User: The target is ribosome hibernation promoting factor from Oceanospirillales. How does an antibody grip a site whose helices and loops mix many acidic side chains with scattered lysines and nonpolar patches?

Target: MKVSINNRHSKVSPAIQEKIEQWLETSQNKYGEISSAQVIIEQSDRQDEVEATLHIKGKDVFAKATGENLYLAIDALSDKIDRQLAKIKEKLTHKKGAQKPAELIDEKELEAEFA

Starting antibody Fv: VH: QITLKESGPTLVKPTQTLTLTCTFSGFSLSTIGIFASWIRQPPGKALEWLASIASRYRTWNNPSLKSRLTVTKDTSKNQVVLTMTNMDPVDTATYYCARIYFDVHIGYGFDIWGQGTLVTVSS VL: DIQMTQSPSSLSTSVGDRVTITCRASQDINSYLAWYQQKPGKAPKLLIYAASKLQSGVASRFSGSGSGTDFTFTISSLQPEDVATYFCQQDKSDVITFGQGTKLEIK

This is the structural model for those sequences.
Amino acid sequence: MKVSINNRHSKVSPAIQEKIEQWLETSQNKYGEISSAQVIIEQSDRQDEVEATLHIKGKDVFAKATGENLYLAIDALSDKIDRQLAKIKEKLTHKKGAQKPAELIDEKELEAEFA
Amino acid sequence: QITLKESGPTLVKPTQTLTLTCTFSGFSLSTIGIFASWIRQPPGKALEWLASIASRYRTWNNPSLKSRLTVTKDTSKNQVVLTMTNMDPVDTATYYCARIYFDVHIGYGFDIWGQGTLVTVSS
Amino acid sequence: DIQMTQSPSSLSTSVGDRVTITCRASQDINSYLAWYQQKPGKAPKLLIYAASKLQSGVASRFSGSGSGTDFTFTISSLQPEDVATYFCQQDKSDVITFGQGTKLEIK
Repeated sequence: MKVSINNRHSKVSPAIQEKIEQWLETSQNKYGEISSAQVIIEQSDRQDEVEATLHIKGKDVFAKATGENLYLAIDALSDKIDRQLAKIKEKLTHKKGAQKPAELIDEKELEAEFA
Repeated sequence: QITLKESGPTLVKPTQTLTLTCTFSGFSLSTIGIFASWIRQPPGKALEWLASIASRYRTWNNPSLKSRLTVTKDTSKNQVVLTMTNMDPVDTATYYCARIYFDVHIGYGFDIWGQGTLVTVSS
Repeated sequence: DIQMTQSPSSLSTSVGDRVTITCRASQDINSYLAWYQQKPGKAPKLLIYAASKLQSGVASRFSGSGSGTDFTFTISSLQPEDVATYFCQQDKSDVITFGQGTKLEIK
């Protein structure tokens, strides 16, 4: 997994970097290989914002979230991203389990129903 | 049960190098999301953060102690090691190791500490 | 470095009383604040993280509030076992710093 973590205004703290890396590794183990992850952090006086773009199984998954600090913002972000990853995994599991009736093998129509 | 235990000398002479070892039991230091730290407390005084090491061997040192500090990790021994050079009587303190473990939806902060080891620096 | 200043330095109250301790940061630390309890001869125990979140296994009489530079730690009803020194700690910056502590005693 290629990981890029950028804070637009300051260095990412050591603890925050570890929290993001732990989340991404856990998500990869649960949902499948993540080829790349881009995390962008923006901090302000009132709240912190984090966004992530993940490339997984040929798809891009994106979310952003806010919180009173980055620990809270990353928790909210991870929930949003993990819900999307769960949907991708569920769709791929259903696709693999789908199959056509045997009687349609001799007919060309069989091919159109299973992509 | 997860525990941390500090070990090393309890008496050090001025100018000597202190080496302390923190041994982790009940979980592996190769786990992603572990942030291990050394923190000291002079008798009757505030806690002072010394150094930290992350799961990917990235390190941070307190700049007030400059290059006196080195922190390393040996995952095969499940140990974190602090080296502090040029010890002085003002460095007399209880030395703790502590950890933060980042898991999604779990708290942040030093949630597990060792019992501490008192290091006295005197002639 | 971000300096953390606690008030008061010491406090003596009665069992059942409400206890309030404050912590002030020299710079805005949003909610990057934790509170610890330390009993004599023991390591600190984490009570509150992210300024207001209660650590698992910690009694609900403990609470925290605040954001930015001004933070408050509260014990809703003091118990005998709460005699300790209490510290705040920030990790907004790459240099972790602690408050000087507030010693809490029972009359």

Advisor: It has to cover nonpolar surface while finding partners for the polar groups it buries. The structures here are computed, so every effect on binding is a prediction, not a measurement. Numbering is sequential along each chain. Antibody residues are marked heavy or light, and the rest are the target's.

User: Heavy Phe102 rests against Ala15, Glu18, Lys19 and Tyr71, and its backbone hydrogen-bonds to Gln22. Does predicted binding get better or worse with heavy F102D?

Advisor: Far worse, with no reliable pose. Aspartate probably cannot replace the ring's broad packing.

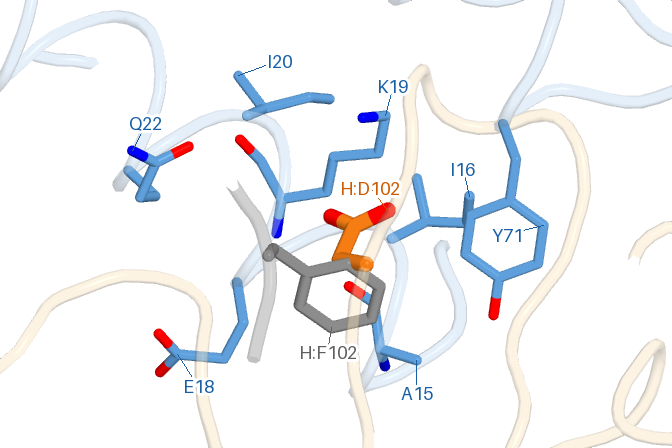
Heavy F102D is overlaid on the earlier pose near Ala15, Glu18, Lys19 and Tyr71, with the old side chain gray, the new orange and the target blue. Each close-up shows one of several predicted models, with close polar atoms joined by dashes; the description keeps to bonds found in a majority of the models.

User: Heavy Tyr108 touches Lys19 and Tyr71 and hydrogen-bonds to Asp75, while light Ser31 contacts Glu68 and Asn69. Classify heavy Y108D + light S31N.

Advisor: Strongly affinity-reducing, by prediction. No convincing complex forms, and this candidate alone cannot separate the two mutations.

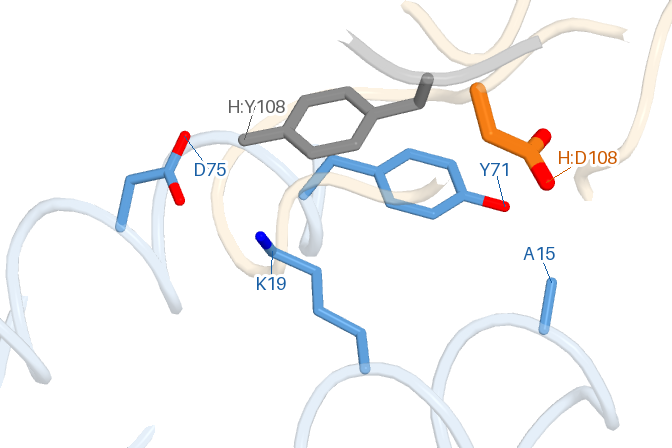
Heavy Y108D is overlaid on the earlier pose near Lys19, Tyr71 and Asp75.

User: Heavy Ile34 grazes Glu18, and light Ala50 grazes Asn69. Would heavy I34L + light A50V make the binder better?

Advisor: Probably not; it looks unchanged, so neither is kept. Heavy Leu34 hydrogen-bonds to Glu18 through its backbone and light Val50 meets Leu72, but packing lost elsewhere may offset the gains.

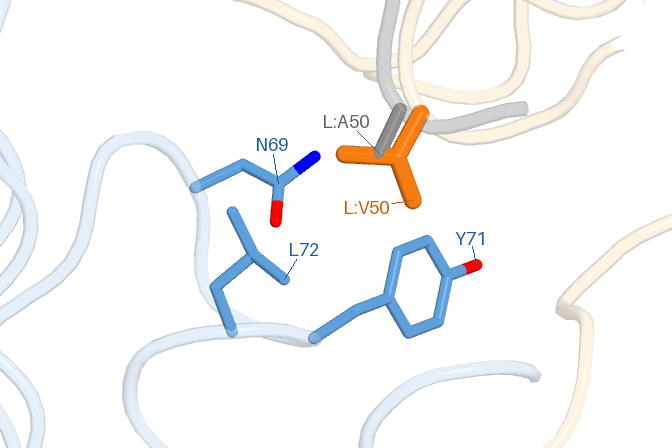
Light A50V appears with Asn69, Tyr71 and Leu72.

User: Light Asp91 touches and hydrogen-bonds to Tyr71. Is binding expected to improve or worsen with light D91I?

Advisor: To worsen greatly, with no trustworthy pose. The likely reason is that isoleucine's side chain cannot make that hydrogen bond.

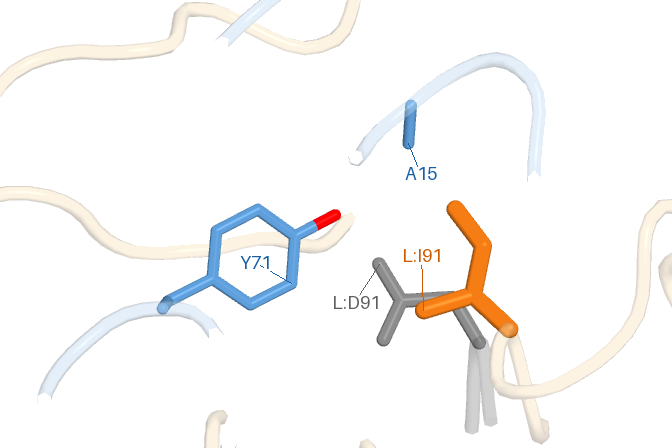
Light D91I appears with Ala15 and Tyr71.

User: How would you classify heavy Y108L, replacing the tyrosine against Lys19, Tyr71 and Asp75?

Advisor: Predicted affinity falls sharply, and the pose is uncertain. Leucine offers these residues no polar partner, which may explain it.

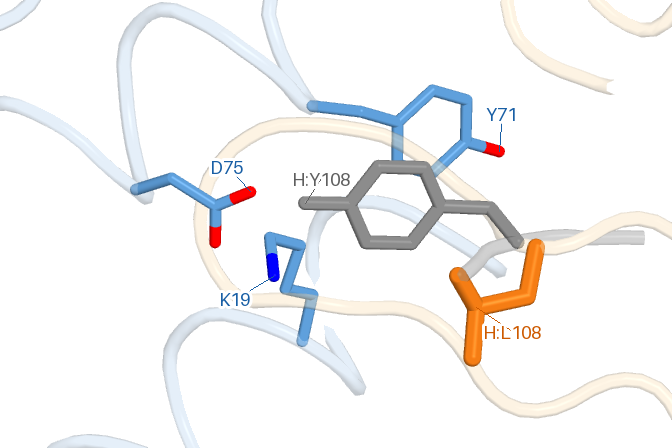
Heavy Y108L is overlaid on the earlier pose near Lys19, Tyr71 and Asp75.

User: Would heavy Y108D alone, at that same contact, improve the binder?

Advisor: Probably, yes, by a lot, and it becomes the best design so far. The aspartate still touches Lys19 and Tyr71 and adds a salt bridge to Lys19, apparently outweighing repulsion from Asp75. Heavy Arg58 also gains a salt bridge to Glu18. This suggests that light S31N spoiled the earlier pair, at least in that combination.

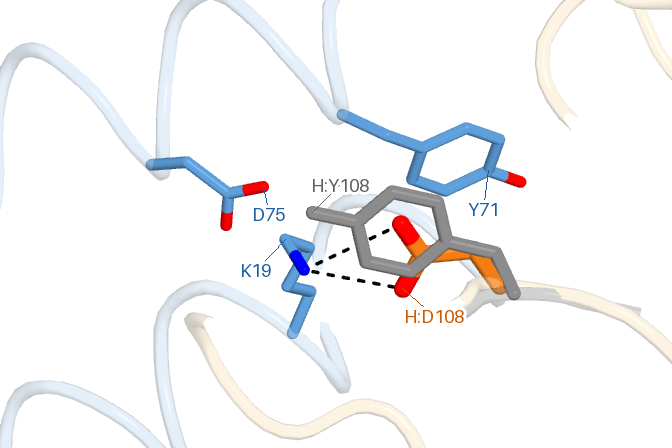
Heavy Y108D appears with Lys19, Tyr71 and Asp75.

User: In that design, heavy Phe35 lies against Pro14. Does heavy F35Y strengthen or weaken predicted binding?

Advisor: It weakens it greatly, leaving no dependable pose. The added hydroxyl may lack room or a partner.

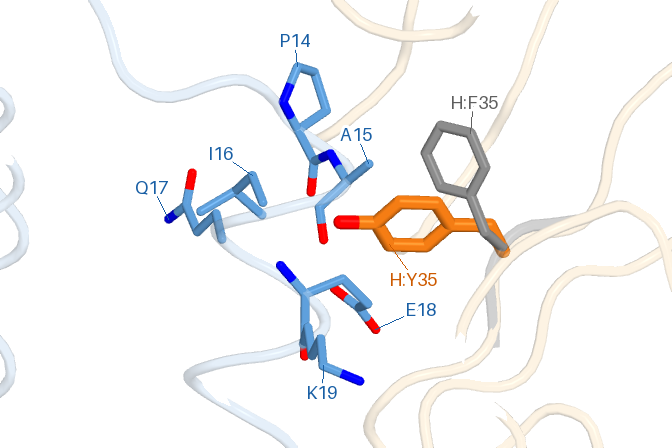
Heavy F35Y is overlaid on the earlier pose near Pro14, Ala15 and Glu18.

User: Heavy Trp60 covers Pro14, and heavy Val104 touches Trp23 and Ser78. Classify heavy W60Q + heavy V104G.

Advisor: Strongly affinity-reducing in the model. The pose shifts: glutamine still reaches Pro14, but glycine only brushes Gln22 and Asp75, and neighboring loop residues lose contacts. Lost nonpolar bulk at either position could be responsible.

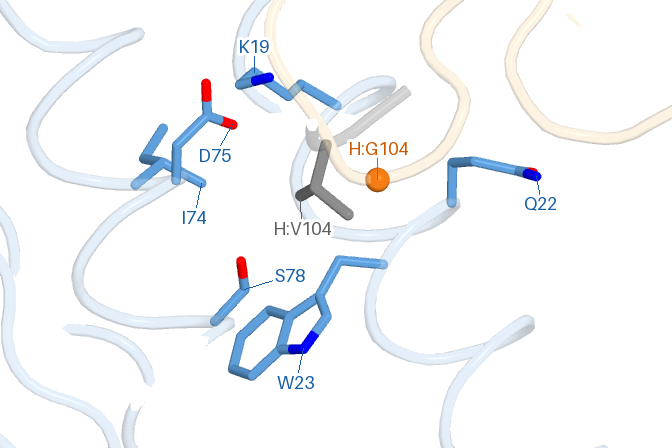
Heavy V104G appears with Gln22, Trp23, Asp75 and Ser78.

User: Would heavy W60E, changing only the tryptophan over Pro14, help?

Advisor: Probably not; it looks far worse, and the antibody cannot be placed confidently. A carboxylate is presumably a poor substitute for an aromatic face against proline.

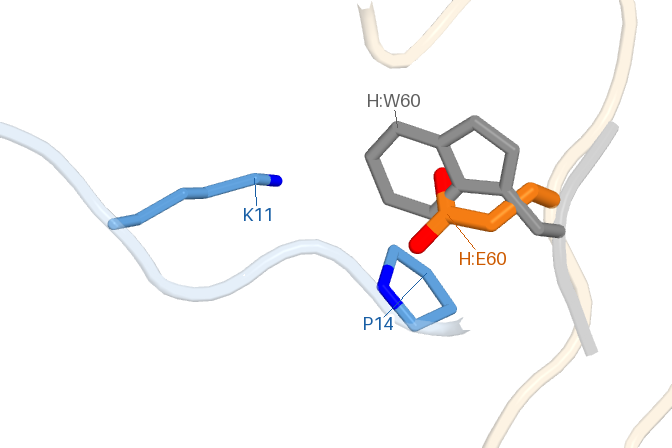
Heavy W60E is overlaid on the earlier pose near Lys11 and Pro14.

User: Light Asn30 hydrogen-bonds to Asp48 and the Ser44 backbone. Is predicted binding better or worse with light N30R?

Advisor: Most likely neither, so asparagine stays. Arginine keeps the Ser44 bond, forms a salt bridge with Asp48 and reaches Arg46 and Gln47. The contacts do not explain why this brings no gain.

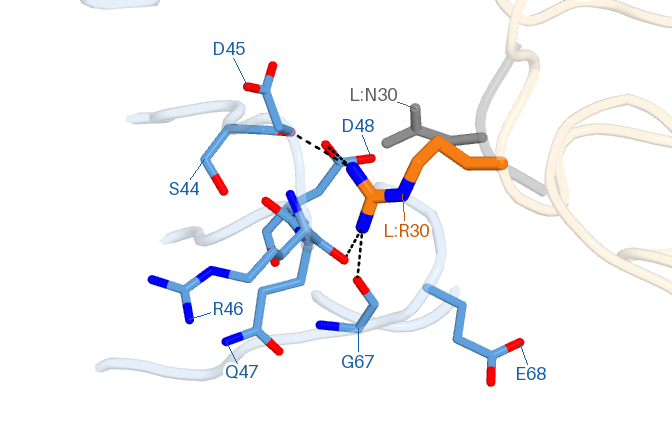
Light N30R appears with Ser44, Arg46, Gln47 and Asp48.

User: Heavy Arg58 forms salt bridges with Glu18 and Glu21. Is heavy R58S enhancing, reducing or neutral?

Advisor: It is predicted to reduce affinity severely. No clear pose emerges, plausibly because short, neutral serine cannot bridge the two glutamates.

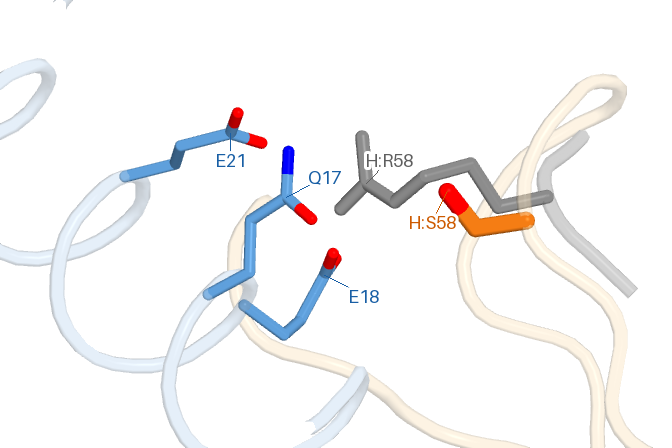
Heavy R58S is overlaid on the earlier pose near Gln17, Glu18 and Glu21.

User: Heavy Phe102 still contacts Ala15, Glu18, Lys19 and Tyr71. Would heavy F102D help with heavy Asp108 in place?

Advisor: Probably not; it again looks far worse and lacks a credible pose. The ring seems necessary in both backgrounds.

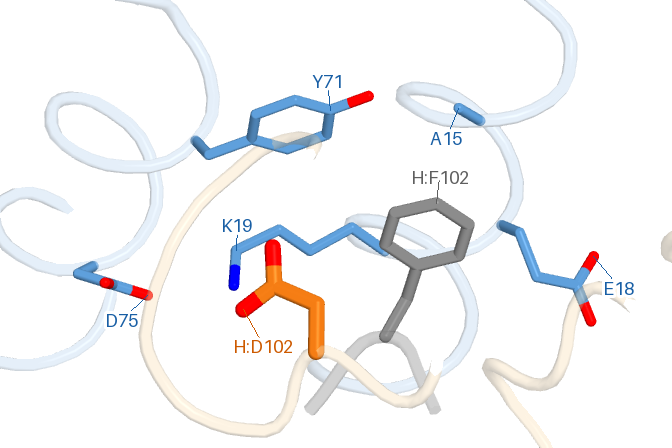
Heavy F102D is overlaid on the earlier pose near Ala15, Glu18, Lys19 and Tyr71.

User: Heavy Asp103 touches and hydrogen-bonds to Gln22, and its backbone bonds to Lys19. Does modeled binding get better or worse with heavy D103Q?

Advisor: Better, most likely, and this candidate is now the best design so far. Glutamine keeps only the packing against Gln22, while heavy Phe35 regains a contact with Ala15. Shedding a negative charge near an acidic surface may outweigh the lost hydrogen bonds.

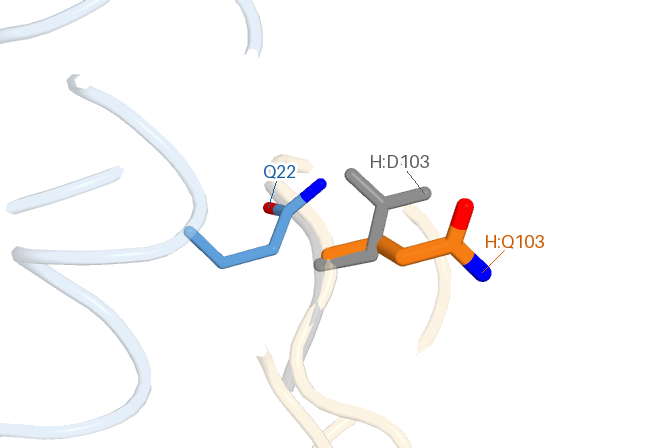
Heavy D103Q appears with Gln22.

User: Heavy Phe35 now touches Pro14 and Ala15, while light Asp28 just reaches Asp45. Classify heavy F35M + light D28R.

Advisor: Affinity-enhancing, by prediction, so both carry forward. Methionine makes no consistent target contact, whereas arginine lies against Asp45 and hydrogen-bonds to its backbone. Reversing the charge beside Asp45 could help, but neither mutation is tested alone.

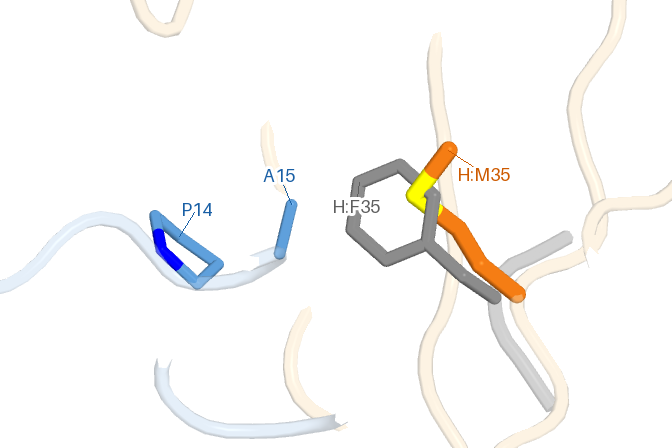
Heavy F35M appears with Pro14 and Ala15.

User: Light Tyr32 nestles against Asn69, Leu70 and Tyr71, hydrogen-bonding to Gln43, Asp48 and the Leu70 backbone. Would light Y32Q make the binder better?

Advisor: Probably not; it looks far worse, with no settled pose. Glutamine likely cannot supply both the ring's packing and the hydroxyl's reach.

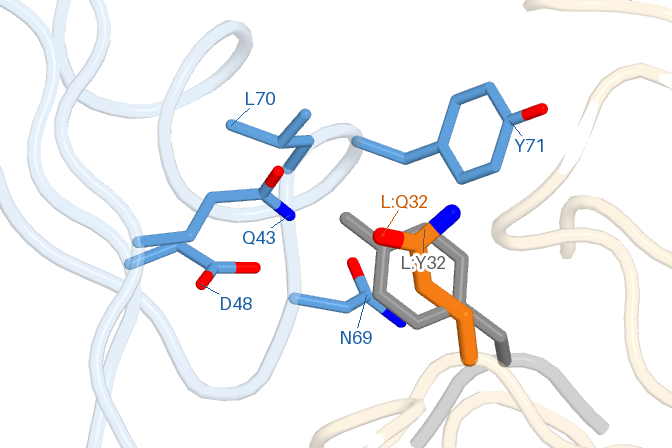
Light Y32Q appears with Gln43, Asp48, Asn69, Leu70 and Tyr71.

User: Heavy Tyr101 only skims Gln22. Is predicted binding better or worse with heavy Y101R?

Advisor: Worse, most likely, so tyrosine stays. Arginine finds no lasting target contact, and other contacts rearrange, with heavy Asp108 losing its salt bridge to Lys19. The tyrosine may support the loop's shape.

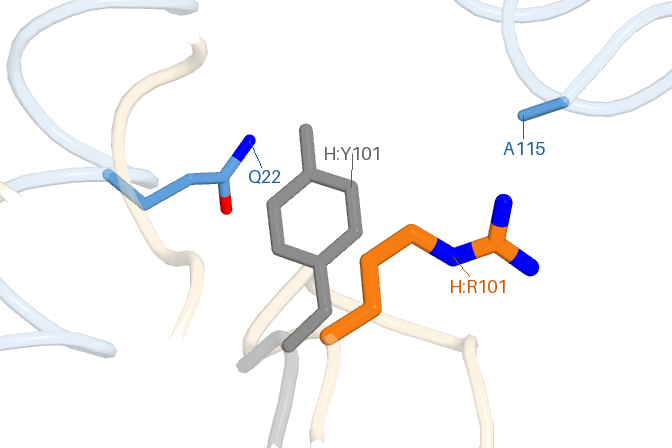
Heavy Y101R appears with Gln22 and Ala115.

User: Which design comes out best, and what does this target want?

Advisor: The best carries heavy F35M + heavy D103Q + heavy Y108D + light D28R. It is predicted to bind far better than the start, through a confidently modeled interface.

Final design: VH: QITLKESGPTLVKPTQTLTLTCTFSGFSLSTIGIMASWIRQPPGKALEWLASIASRYRTWNNPSLKSRLTVTKDTSKNQVVLTMTNMDPVDTATYYCARIYFQVHIGDGFDIWGQGTLVTVSS VL: DIQMTQSPSSLSTSVGDRVTITCRASQRINSYLAWYQQKPGKAPKLLIYAASKLQSGVASRFSGSGSGTDFTFTISSLQPEDVATYFCQQDKSDVITFGQGTKLEIK

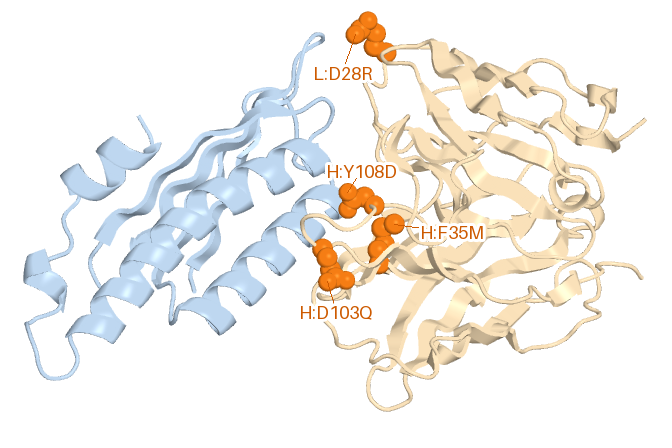
The final complex shows the target in pale blue and the binder in pale orange, with changed side chains as orange spheres.

Advisor: The predictions favor three aromatic anchors: heavy Phe102 between the Ala15–Lys19 stretch and Tyr71, heavy Trp60 over Pro14, and light Tyr32 against Asn69–Tyr71. Around them, they favor locally matched polar groups: heavy Arg58 for Glu18 and Glu21, heavy Asp108 for Lys19, and light Asp91 for Tyr71. Neutral glutamine is preferred to aspartate at heavy 103, while heavy Met35 and light Arg28 are supported only as a pair.

They disfavor trading those anchors for polar side chains, removing the matched charges, or placing tyrosine at heavy 35, arginine at heavy 101 or leucine at heavy 108. Light Ser31 is best kept alongside heavy Asp108. Extra contacts alone, as with light Arg30, do not guarantee better predicted binding.